Student: The target is a phage tail assembly protein from an unclassified member of the Opitutaceae, and what is shown may be only one domain of it: MTTIKLKHPFKKADGTECSEVTIRRPLVRDLRIMHNSGGTDFDKEARLAGNLAELSPEDIDRMDGADFLEVSKAAAGFISPRATT
The starting design is a nanobody, numbered straight along its chain: QVQLVESGGGLVQAGGSLRLSCAASGNTGLVLDAGWYRQTPGSQRELVATINAVFRYAAGNTNYVDSVKGRFTISGDNAKNTVYLQMSSLKPEDTAVYYCNLVVLNVDVDTVDDYWGQGTQVTVSS

Here is the predicted structure of the unmutated complex.
């Protein structure tokens, strides 16, 4: 798991303040959901990142864009090339 | 069945540029990662560059071996099912057979498999 401190805390859809996001490692199930989902490539990426961070689509829409990209960067780190194995 | 075909290799003078292409066909799975590797005779295949196919908009979605940073750029075009390696400021030590690689989640059997191309020769003369 990886925790990201947000530079721009925001209010989630449920009204609670979010100042940090914890991202779990993706399971095959998470990747299958993304693969089978509709929308643009960005929509699919955001949905995956949200599932890993336990943020709803509405929560994601309220995030600062730069903070979202840092969350996505951390999530991307879990899906590394096989060069280390 | 996934097939990868590399192209764009050849003979080039030191300081020159080449663009390698890797065209994929037959893929029905989710591409997790794509990359370029290189190999010289008697050595193991070396990672050159990778690009995250799942988080294409993420910062740091690419990774490079130190010896090519600032000279090589990996990119992808999902519409064409193609991965590229732009090579600039080429050096004789870049001489190798270059292979592209896709890491694919095969949704039918929930396995992650590697697919490799046949390779393209890059030769950099001084």
């Amino acid at each position: 798991m990886t925790t990201i401190k947000l530079k721009h805390p925001f209010k989630k859809a449920d009204g609670t303040e979010c100042s940090e996001v914890t991202i779990r490692r993706p399971l095959v199930r998470d990747l299958r959901i993304m693969h089978n989902s509709g929308g643009t490539d960005f929509d699919k990426e955001a949905r995956l990142a949200g599932n890993l961070a336990e943020l709803s689509p509405e929560d994601i829409d309220r995030m600062d864009g730069a903070d979202f990209l840092e969350v996505s960067k951390a999530a991307a780190g879990f899906i590394s090339p096989r060069a280390t194995t | 069945q996934v097939q990868l075909v590399e192209s764009g290799g050849g003979l080039v003078q030191a300081g020159g540029s080449l663009r390698l292409s890797c065209a994929a066909s037959g893929n029905t799975g989710l591409v997790l990662d794509a990359g370029w590797y290189r190999q010289t005779p008697g050595s193991q295949r070396e990672l050159v560059a990778t690009i995250n196919a799942v988080f294409r908009y993420a910062a740091g979605n690419t990774n490079y071996v130190d010896s090519v940073k600032g000279r090589f750029t990996i990119s992808g075009d999902n519409a064409k099912n193609t991965v590229y390696l732009q090579m600039s400021s080429l050096k004789p030590e870049d001489t190798a057979v270059y292979y592209c690689n896709l890491v694919v989640l095969n949704v039918d059997v929930d396995t992650v498999d590697d697919y490799w191309g046949q390779g393209t020769q890059v030769t950099v003369s001084s």

Tutor: Structures and effects alike are computed: each effect reflects how a structure prediction model scores the interface, and no experiment has confirmed any of them.

Student: The first mutant carries D33A in CDR1 and F55P in CDR2. What happens when an acid becomes a small methyl and an aromatic ring becomes proline?

Tutor: Predicted binding is weaker, so the parent sequence stays. The model finds no reliable placement for parent or mutant, so no contacts can be compared. Losing a charge and an aromatic ring may both matter, but the edits came together.

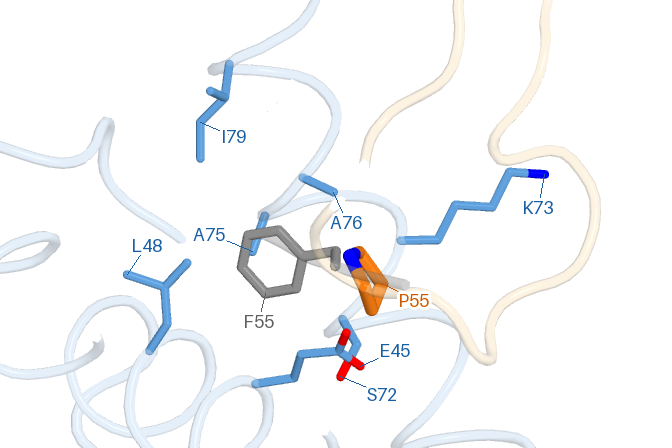
Close-up of F55P, with the old side chain gray, the new one orange and the target's E45, L48, S72, K73, A75, A76 and I79 blue. In every panel, a dashed line is a polar contact in that particular model; the text follows the consensus of the predictions, so the two can differ.

Student: What about L30I in CDR1 with F55V in CDR2? Both positions stay hydrophobic.

Tutor: Predicted binding is about the same, and neither edit is kept. The placement is still unreliable, so contacts can't explain the result. Perhaps it helps that both new side chains are still greasy.

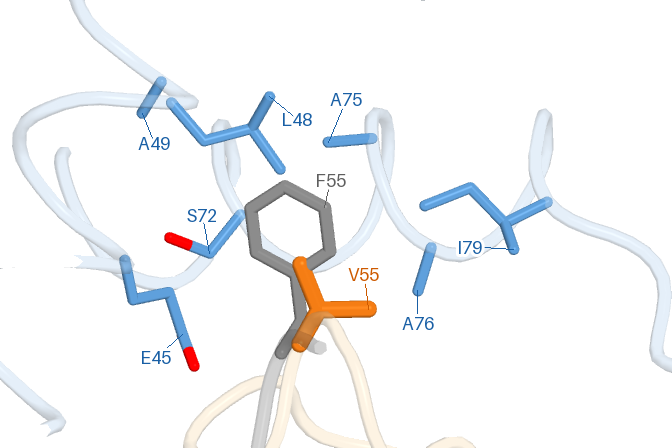
Close-up of F55V beside the target's E45, L48, A49, S72, A75, A76 and I79.

Student: Next, V54D in CDR2 and D114E in CDR3. One brings in a charge, while the other only lengthens an acid.

Tutor: This mutant is predicted to bind more weakly, and the parent sequence is unchanged. With no dependable pose, the contacts say nothing. V54D is the more drastic swap, greasy to charged, so it is the likelier culprit, though the pair was never separated.

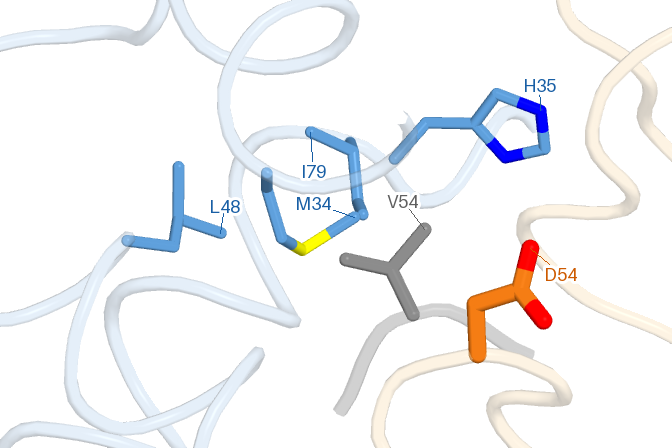
Close-up of V54D beside the target's M34, H35, L48 and I79.

Student: N52F and A59N both fall in CDR2: a polar side chain turns aromatic, and a small one turns polar. The effect?

Tutor: The pair is predicted to weaken binding, so both edits are dropped. No trustworthy contacts exist before or after. The added bulk at both positions may be hard to fit, but that is only a guess from size.

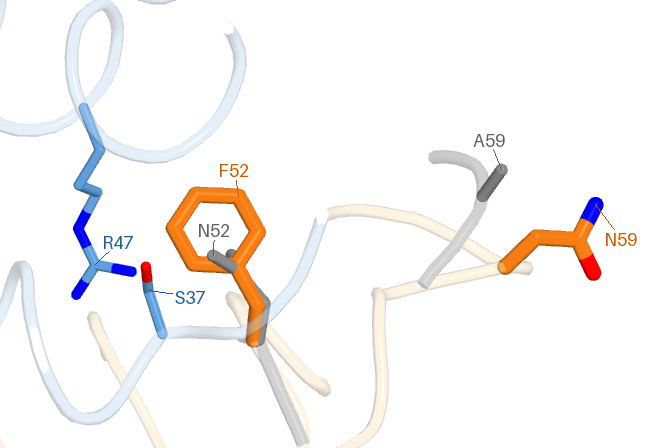
Close-up of N52F and A59N, with the old binder laid onto the new pose and the target's S37 and R47 drawn.

Student: And F55L with Y57D, again in CDR2? Two aromatic rings go, and one is replaced by an acid.

Tutor: Predicted binding is weaker, and the parent sequence stands. The model still can't place the binder reliably, so the cause is open. Losing two rings while gaining a negative charge could plausibly hurt.

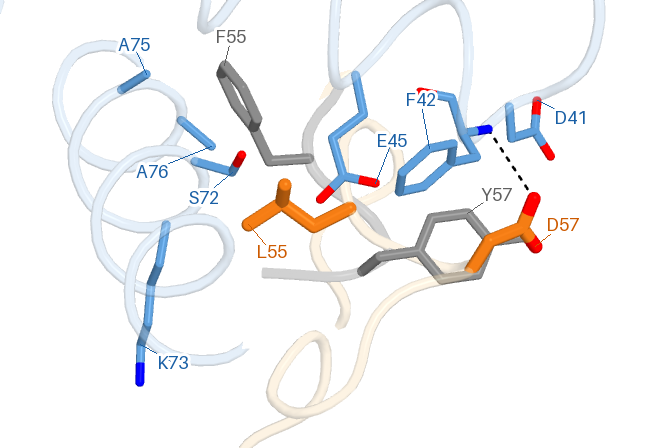
Close-up of F55L and Y57D beside the target's D41, F42, E45, S72, K73, A75 and A76.

Student: L30S in CDR1 and V112E in CDR3 both swap a greasy side chain for a polar or charged one. How does that mutant do?

Tutor: It is predicted to bind more weakly, and neither edit carries forward. Contacts can't be read here either. The shared loss of hydrophobic surface is a reasonable suspect, with no way to divide the blame.

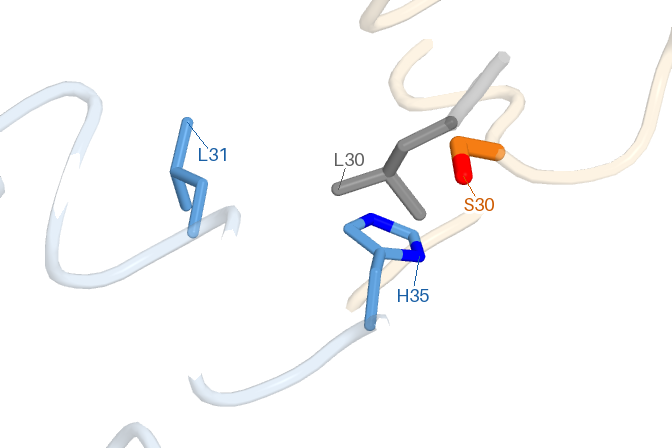
Close-up of L30S beside the target's L31 and H35.

Student: Then L32I in CDR1 with V112F in CDR3, where both positions remain hydrophobic?

Tutor: There is next to no change in predicted binding, and the parent sequence is retained. The pose remains unsettled. Keeping both side chains nonpolar may be why little happens.

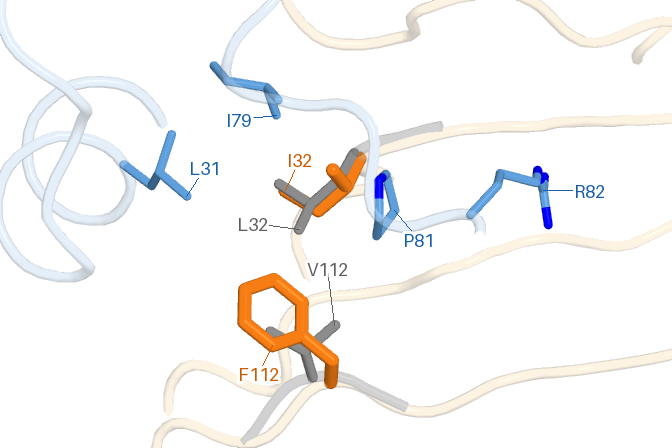
Close-up of L32I and V112F beside the target's L31, I79, P81 and R82.

Student: R56L and A58G, both in CDR2, remove a positive charge and a methyl group. What is the prediction?

Tutor: Binding is predicted to weaken, so the parent sequence keeps R56 and A58. No contact is reliable enough to explain it. The lost charge is the larger chemical change, but the edits weren't tested apart.

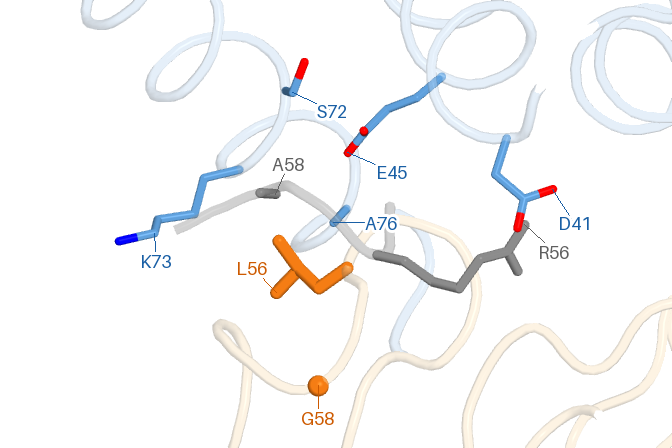
Close-up of R56L and A58G beside the target's D41, E45, S72, K73 and A76.

Student: A triple mutant now: L30E and D33E in CDR1, Y57F in CDR2. That adds one acid, lengthens another and strips a hydroxyl.

Tutor: Predicted binding holds roughly level, and none of the three is adopted. Without a reliable pose, the contacts give no reason. D33E and Y57F are mild, keeping the charge and the ring; L30E is not, and its effect may be masked by the others.

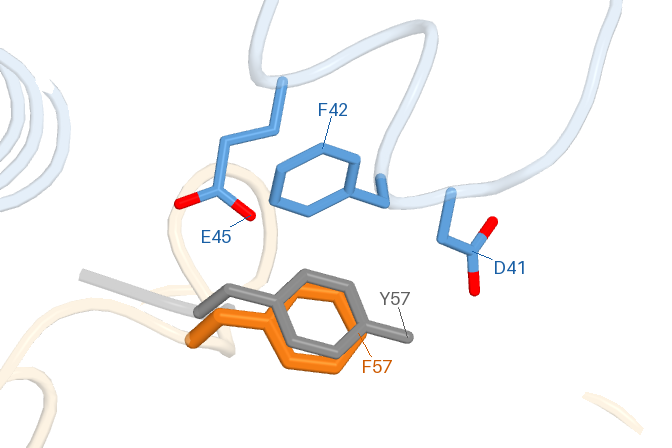
Close-up of Y57F beside the target's D41, F42 and E45.

Student: G35S in CDR1 and V103R in CDR3 each add a polar group, and the second adds a positive charge. Where does that lead?

Tutor: Predicted binding is stronger, and both edits enter the parent sequence. The model now settles on a placement. S35 hydrogen-bonds to the target's R82, and R103 lies against the target's P81 and R82, although two positive charges then sit close together. Serine probably helps by offering a hydroxyl that glycine lacks, but credit belongs to the pair.

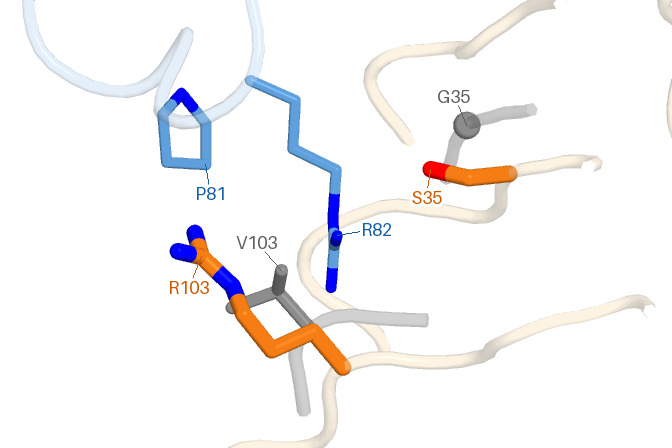
Close-up of V103R and G35S beside the target's P81 and R82.

Student: From that new parent, N52W in CDR2 and R103N in CDR3. One side chain grows, the other shrinks and loses its charge.

Tutor: The mutant is predicted to bind more weakly, so N52 and R103 stay. In the parent sequence, N52 makes only marginal contact with the target's A76, I79 and S80, while R103 covers P81 and R82. The mutant has no dependable pose. Asparagine is probably too short to replace arginine's reach, though tryptophan's bulk could be as much to blame.

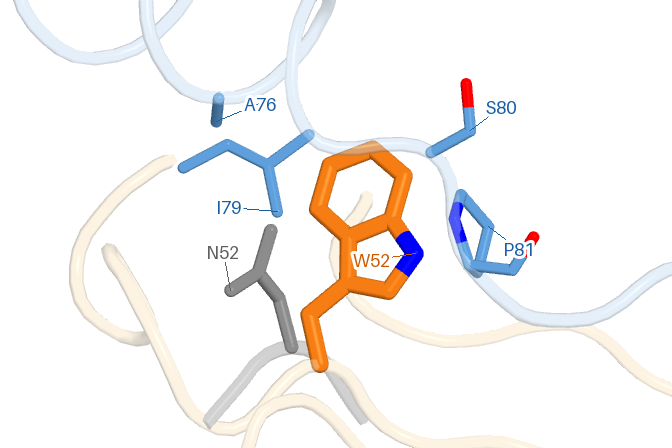
Close-up of N52W beside the target's A76, I79, S80 and P81.

Student: S35P in CDR1, with F55L in CDR2?

Tutor: Predicted binding is weaker again, and the parent sequence is kept. S35 has its hydrogen bond to the target's R82, and F55 nestles among E45, L48, A75, A76 and I79. The reliable placement vanishes in the mutant. Proline has no hydroxyl and leucine no ring, so either loss could contribute.

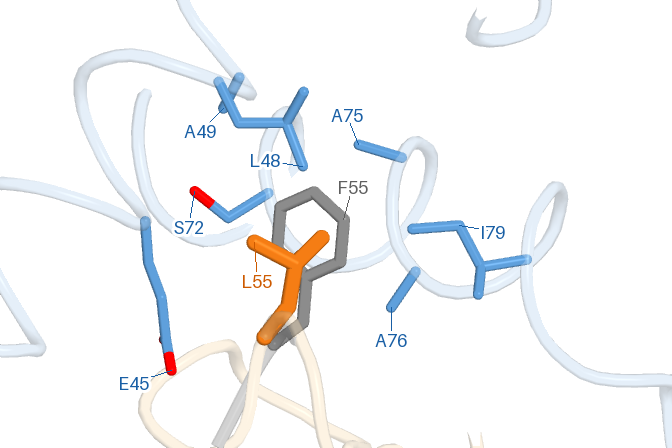
Close-up of F55L beside the target's E45, L48, A49, S72, A75, A76 and I79.

Student: Two conservative CDR3 edits: R103K keeps the charge, and V107L adds a little greasy bulk. Any effect?

Tutor: Hardly any: predicted binding is about equal, and neither edit is carried forward. K103 stays near the target's R82 but loses R103's contact with P81 and R82. L107 repeats V107's contacts, a backbone hydrogen bond to R32 and packing against R32 and H35. The kept charge and kept greasiness fit a small effect.

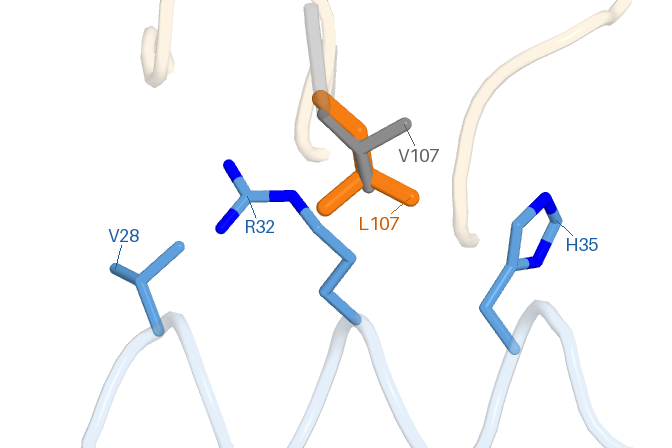
Close-up of V107L beside the target's V28, R32 and H35.

Student: A53M, Y57I and A58I make three greasy replacements within CDR2. What do they do?

Tutor: Together they are predicted to strengthen binding, and all three join the parent sequence. M53, like A53, has no steady contact. I57 keeps its backbone hydrogen bond to the target's E45 and its contact with D41 and F42, but gives up packing against E45. I58 keeps its own backbone bond to E45 and newly reaches F42, E45, A46 and S72. The larger greasy surface at 58 is a likely contributor, not a proven one.

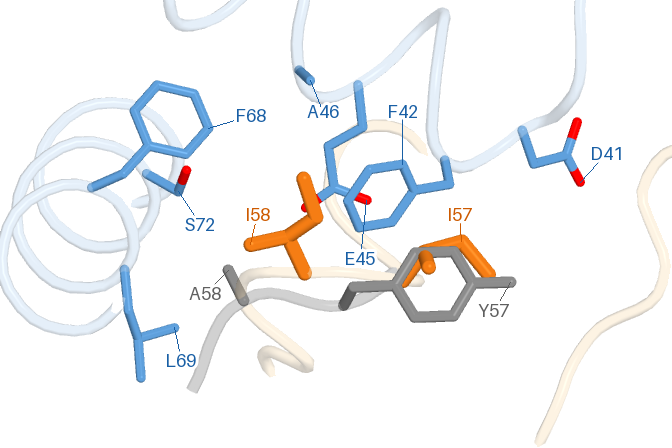
Close-up of A58I and Y57I beside the target's D41, F42, E45, A46, F68, L69 and S72.

Student: V107L returns, this time with T28I in CDR1. Does the new parent change the answer?

Tutor: Yes, predicted binding is far stronger, and both edits are carried forward. In this parent, V107 makes only its backbone hydrogen bond to the target's R32; L107 keeps that and also covers R32 and H35. Elsewhere, N61 and R103 gain hydrogen bonds to the backbone of A83 and I79, while L30 loses H35. Leucine's extra greasy bulk may help, but I28 has no steady contact, and its share is unknown.

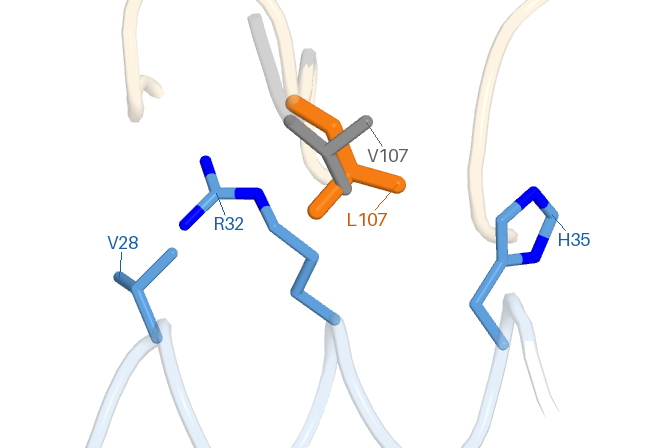
Close-up of V107L beside the target's V28, R32 and H35.

Student: Now D33A in CDR1, with F55W and R56S in CDR2. Two charges go, and one ring gets bigger.

Tutor: Predicted binding is far weaker, so the parent sequence stands. There, D33 forms a salt bridge with the target's R82 and bonds to S80, R56 forms a salt bridge with D41, and F55 fills its greasy site. The mutant loses its reliable pose. Neither alanine nor serine can form a salt bridge, which probably matters, though W55 may add to the damage.

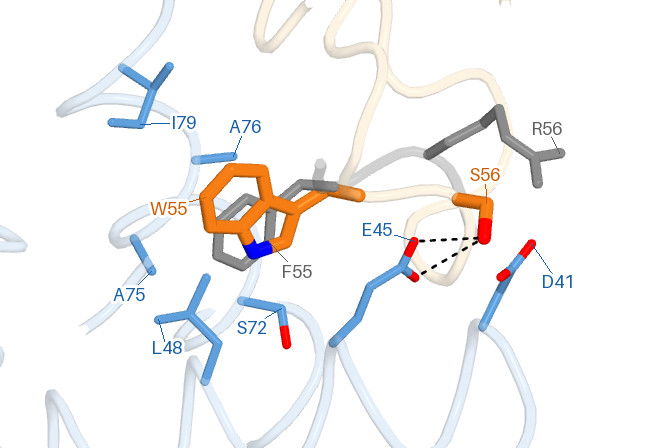
Close-up of F55W and R56S beside the target's D41, E45, L48, S72, A75, A76 and I79.

Student: A gentler-looking trio: D33E in CDR1, F55Y in CDR2 and L107F in CDR3?

Tutor: It is predicted to bind much more weakly, and none of it is kept. E33 holds the salt bridge to the target's R82 but loses S80. Y55 keeps all of F55's contacts and adds a hydrogen bond to the backbone of A49. F107 reaches V28 and L31 but drops the backbone bond to R32. S35 and Y37 also lose their bonds to R82. Those lost polar contacts may outweigh the gains, but no single edit can be blamed.

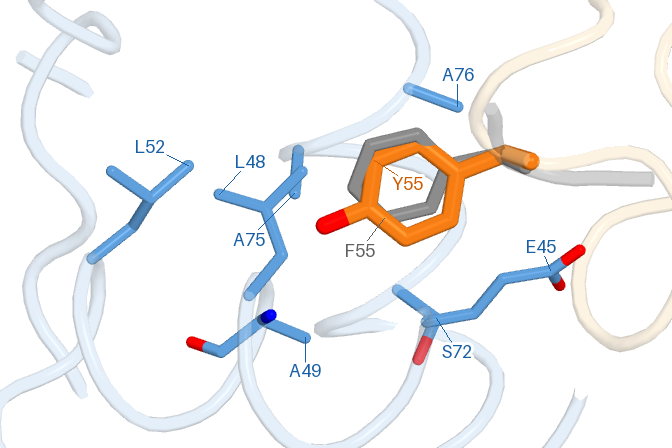
Close-up of F55Y beside the target's E45, L48, A49, L52, S72, A75 and A76.

Student: L30M and L32Y in CDR1, plus L107Y in CDR3?

Tutor: Predicted binding drops sharply, and the parent sequence keeps its three leucines. M30 and Y32 each gain a contact, with the target's H35 and L31. Y107 keeps its backbone bond to R32 but loses H35. Meanwhile D33 lets go of S80, and S35 loses R82. Bulkier rings may disturb their neighbors, but the contacts don't fully account for so large a fall.

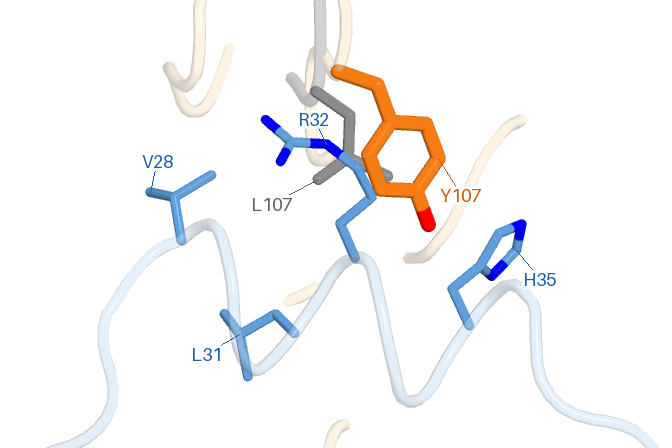
Close-up of L107Y beside the target's V28, L31, R32 and H35.

Student: And I57L in CDR2 with R103V in CDR3?

Tutor: Predicted binding is far weaker, and both edits are rejected. L57 keeps I57's contacts and adds the target's E45. V103 loses R103's hydrogen bond to the backbone of I79 and only grazes R82. The whole pose shifts, costing D33 its contacts with S80. Valine can't make a side-chain hydrogen bond, so R103V is the likelier cause, though not an isolated one.

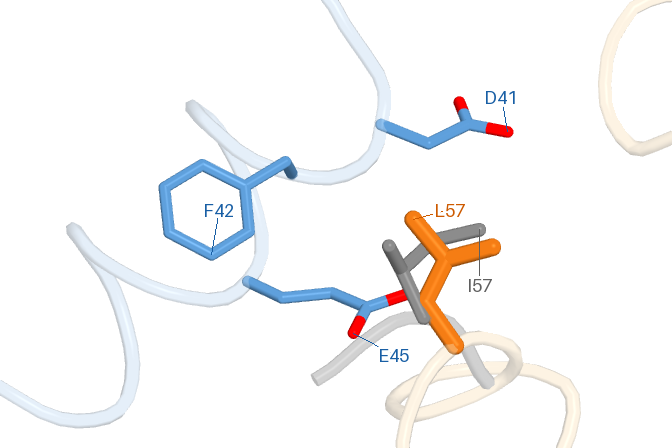
Close-up of I57L beside the target's D41, F42 and E45.

Student: Which design comes out best overall?

Tutor: The one carrying G35S, V103R, A53M, Y57I, A58I, T28I and V107L. It is predicted to bind far more tightly than the starting design: QVQLVESGGGLVQAGGSLRLSCAASGNIGLVLDASWYRQTPGSQRELVATINMVFRIIAGNTNYVDSVKGRFTISGDNAKNTVYLQMSSLKPEDTAVYYCNLRVLNLDVDTVDDYWGQGTQVTVSS

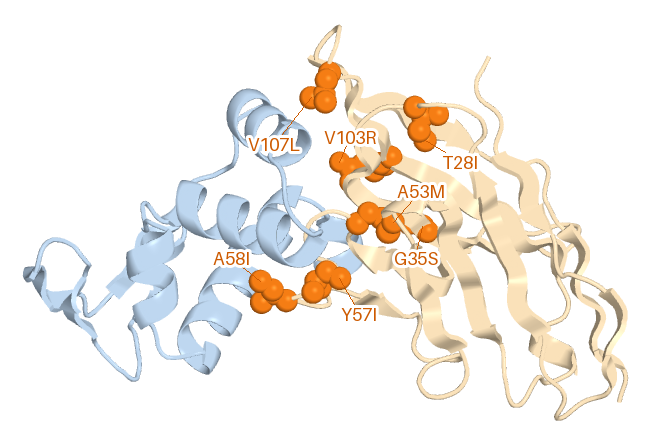
The whole final complex, target pale blue and binder pale orange, with the side chains that differ from the start as orange spheres.

Student: So what does this target want from a binder?

Tutor: The predictions favor a greasy center ringed by well-placed charges. At 55, phenylalanine fits among the target's E45, L48, A49, A75, A76 and I79; leucine, proline, tryptophan and tyrosine all came with weaker predictions, though always alongside other edits, and valine was neutral before any reliable pose existed. Isoleucines at 57 and 58 suit the patch around F42 and E45. Leucine suits 107, against R32 and H35, while aromatic rings there came with large losses.

Around that center, D33 answers the target's R82 and R56 answers D41, and every mutant that removed either charge fared worse. Glutamate at 33 is uncertain, neutral once and part of a large loss later. Serine at 35 adds a bond to R82. At 103, a long, positively charged side chain seems best despite R82 nearby: lysine was tolerated, while asparagine and valine came with losses.

What to avoid is an acid at 54 or 57, bulky rings at 52, and proline at 35 or 55. These remain leanings, since every mutant combined edits, and the contacts don't show what T28I or A53M contributes.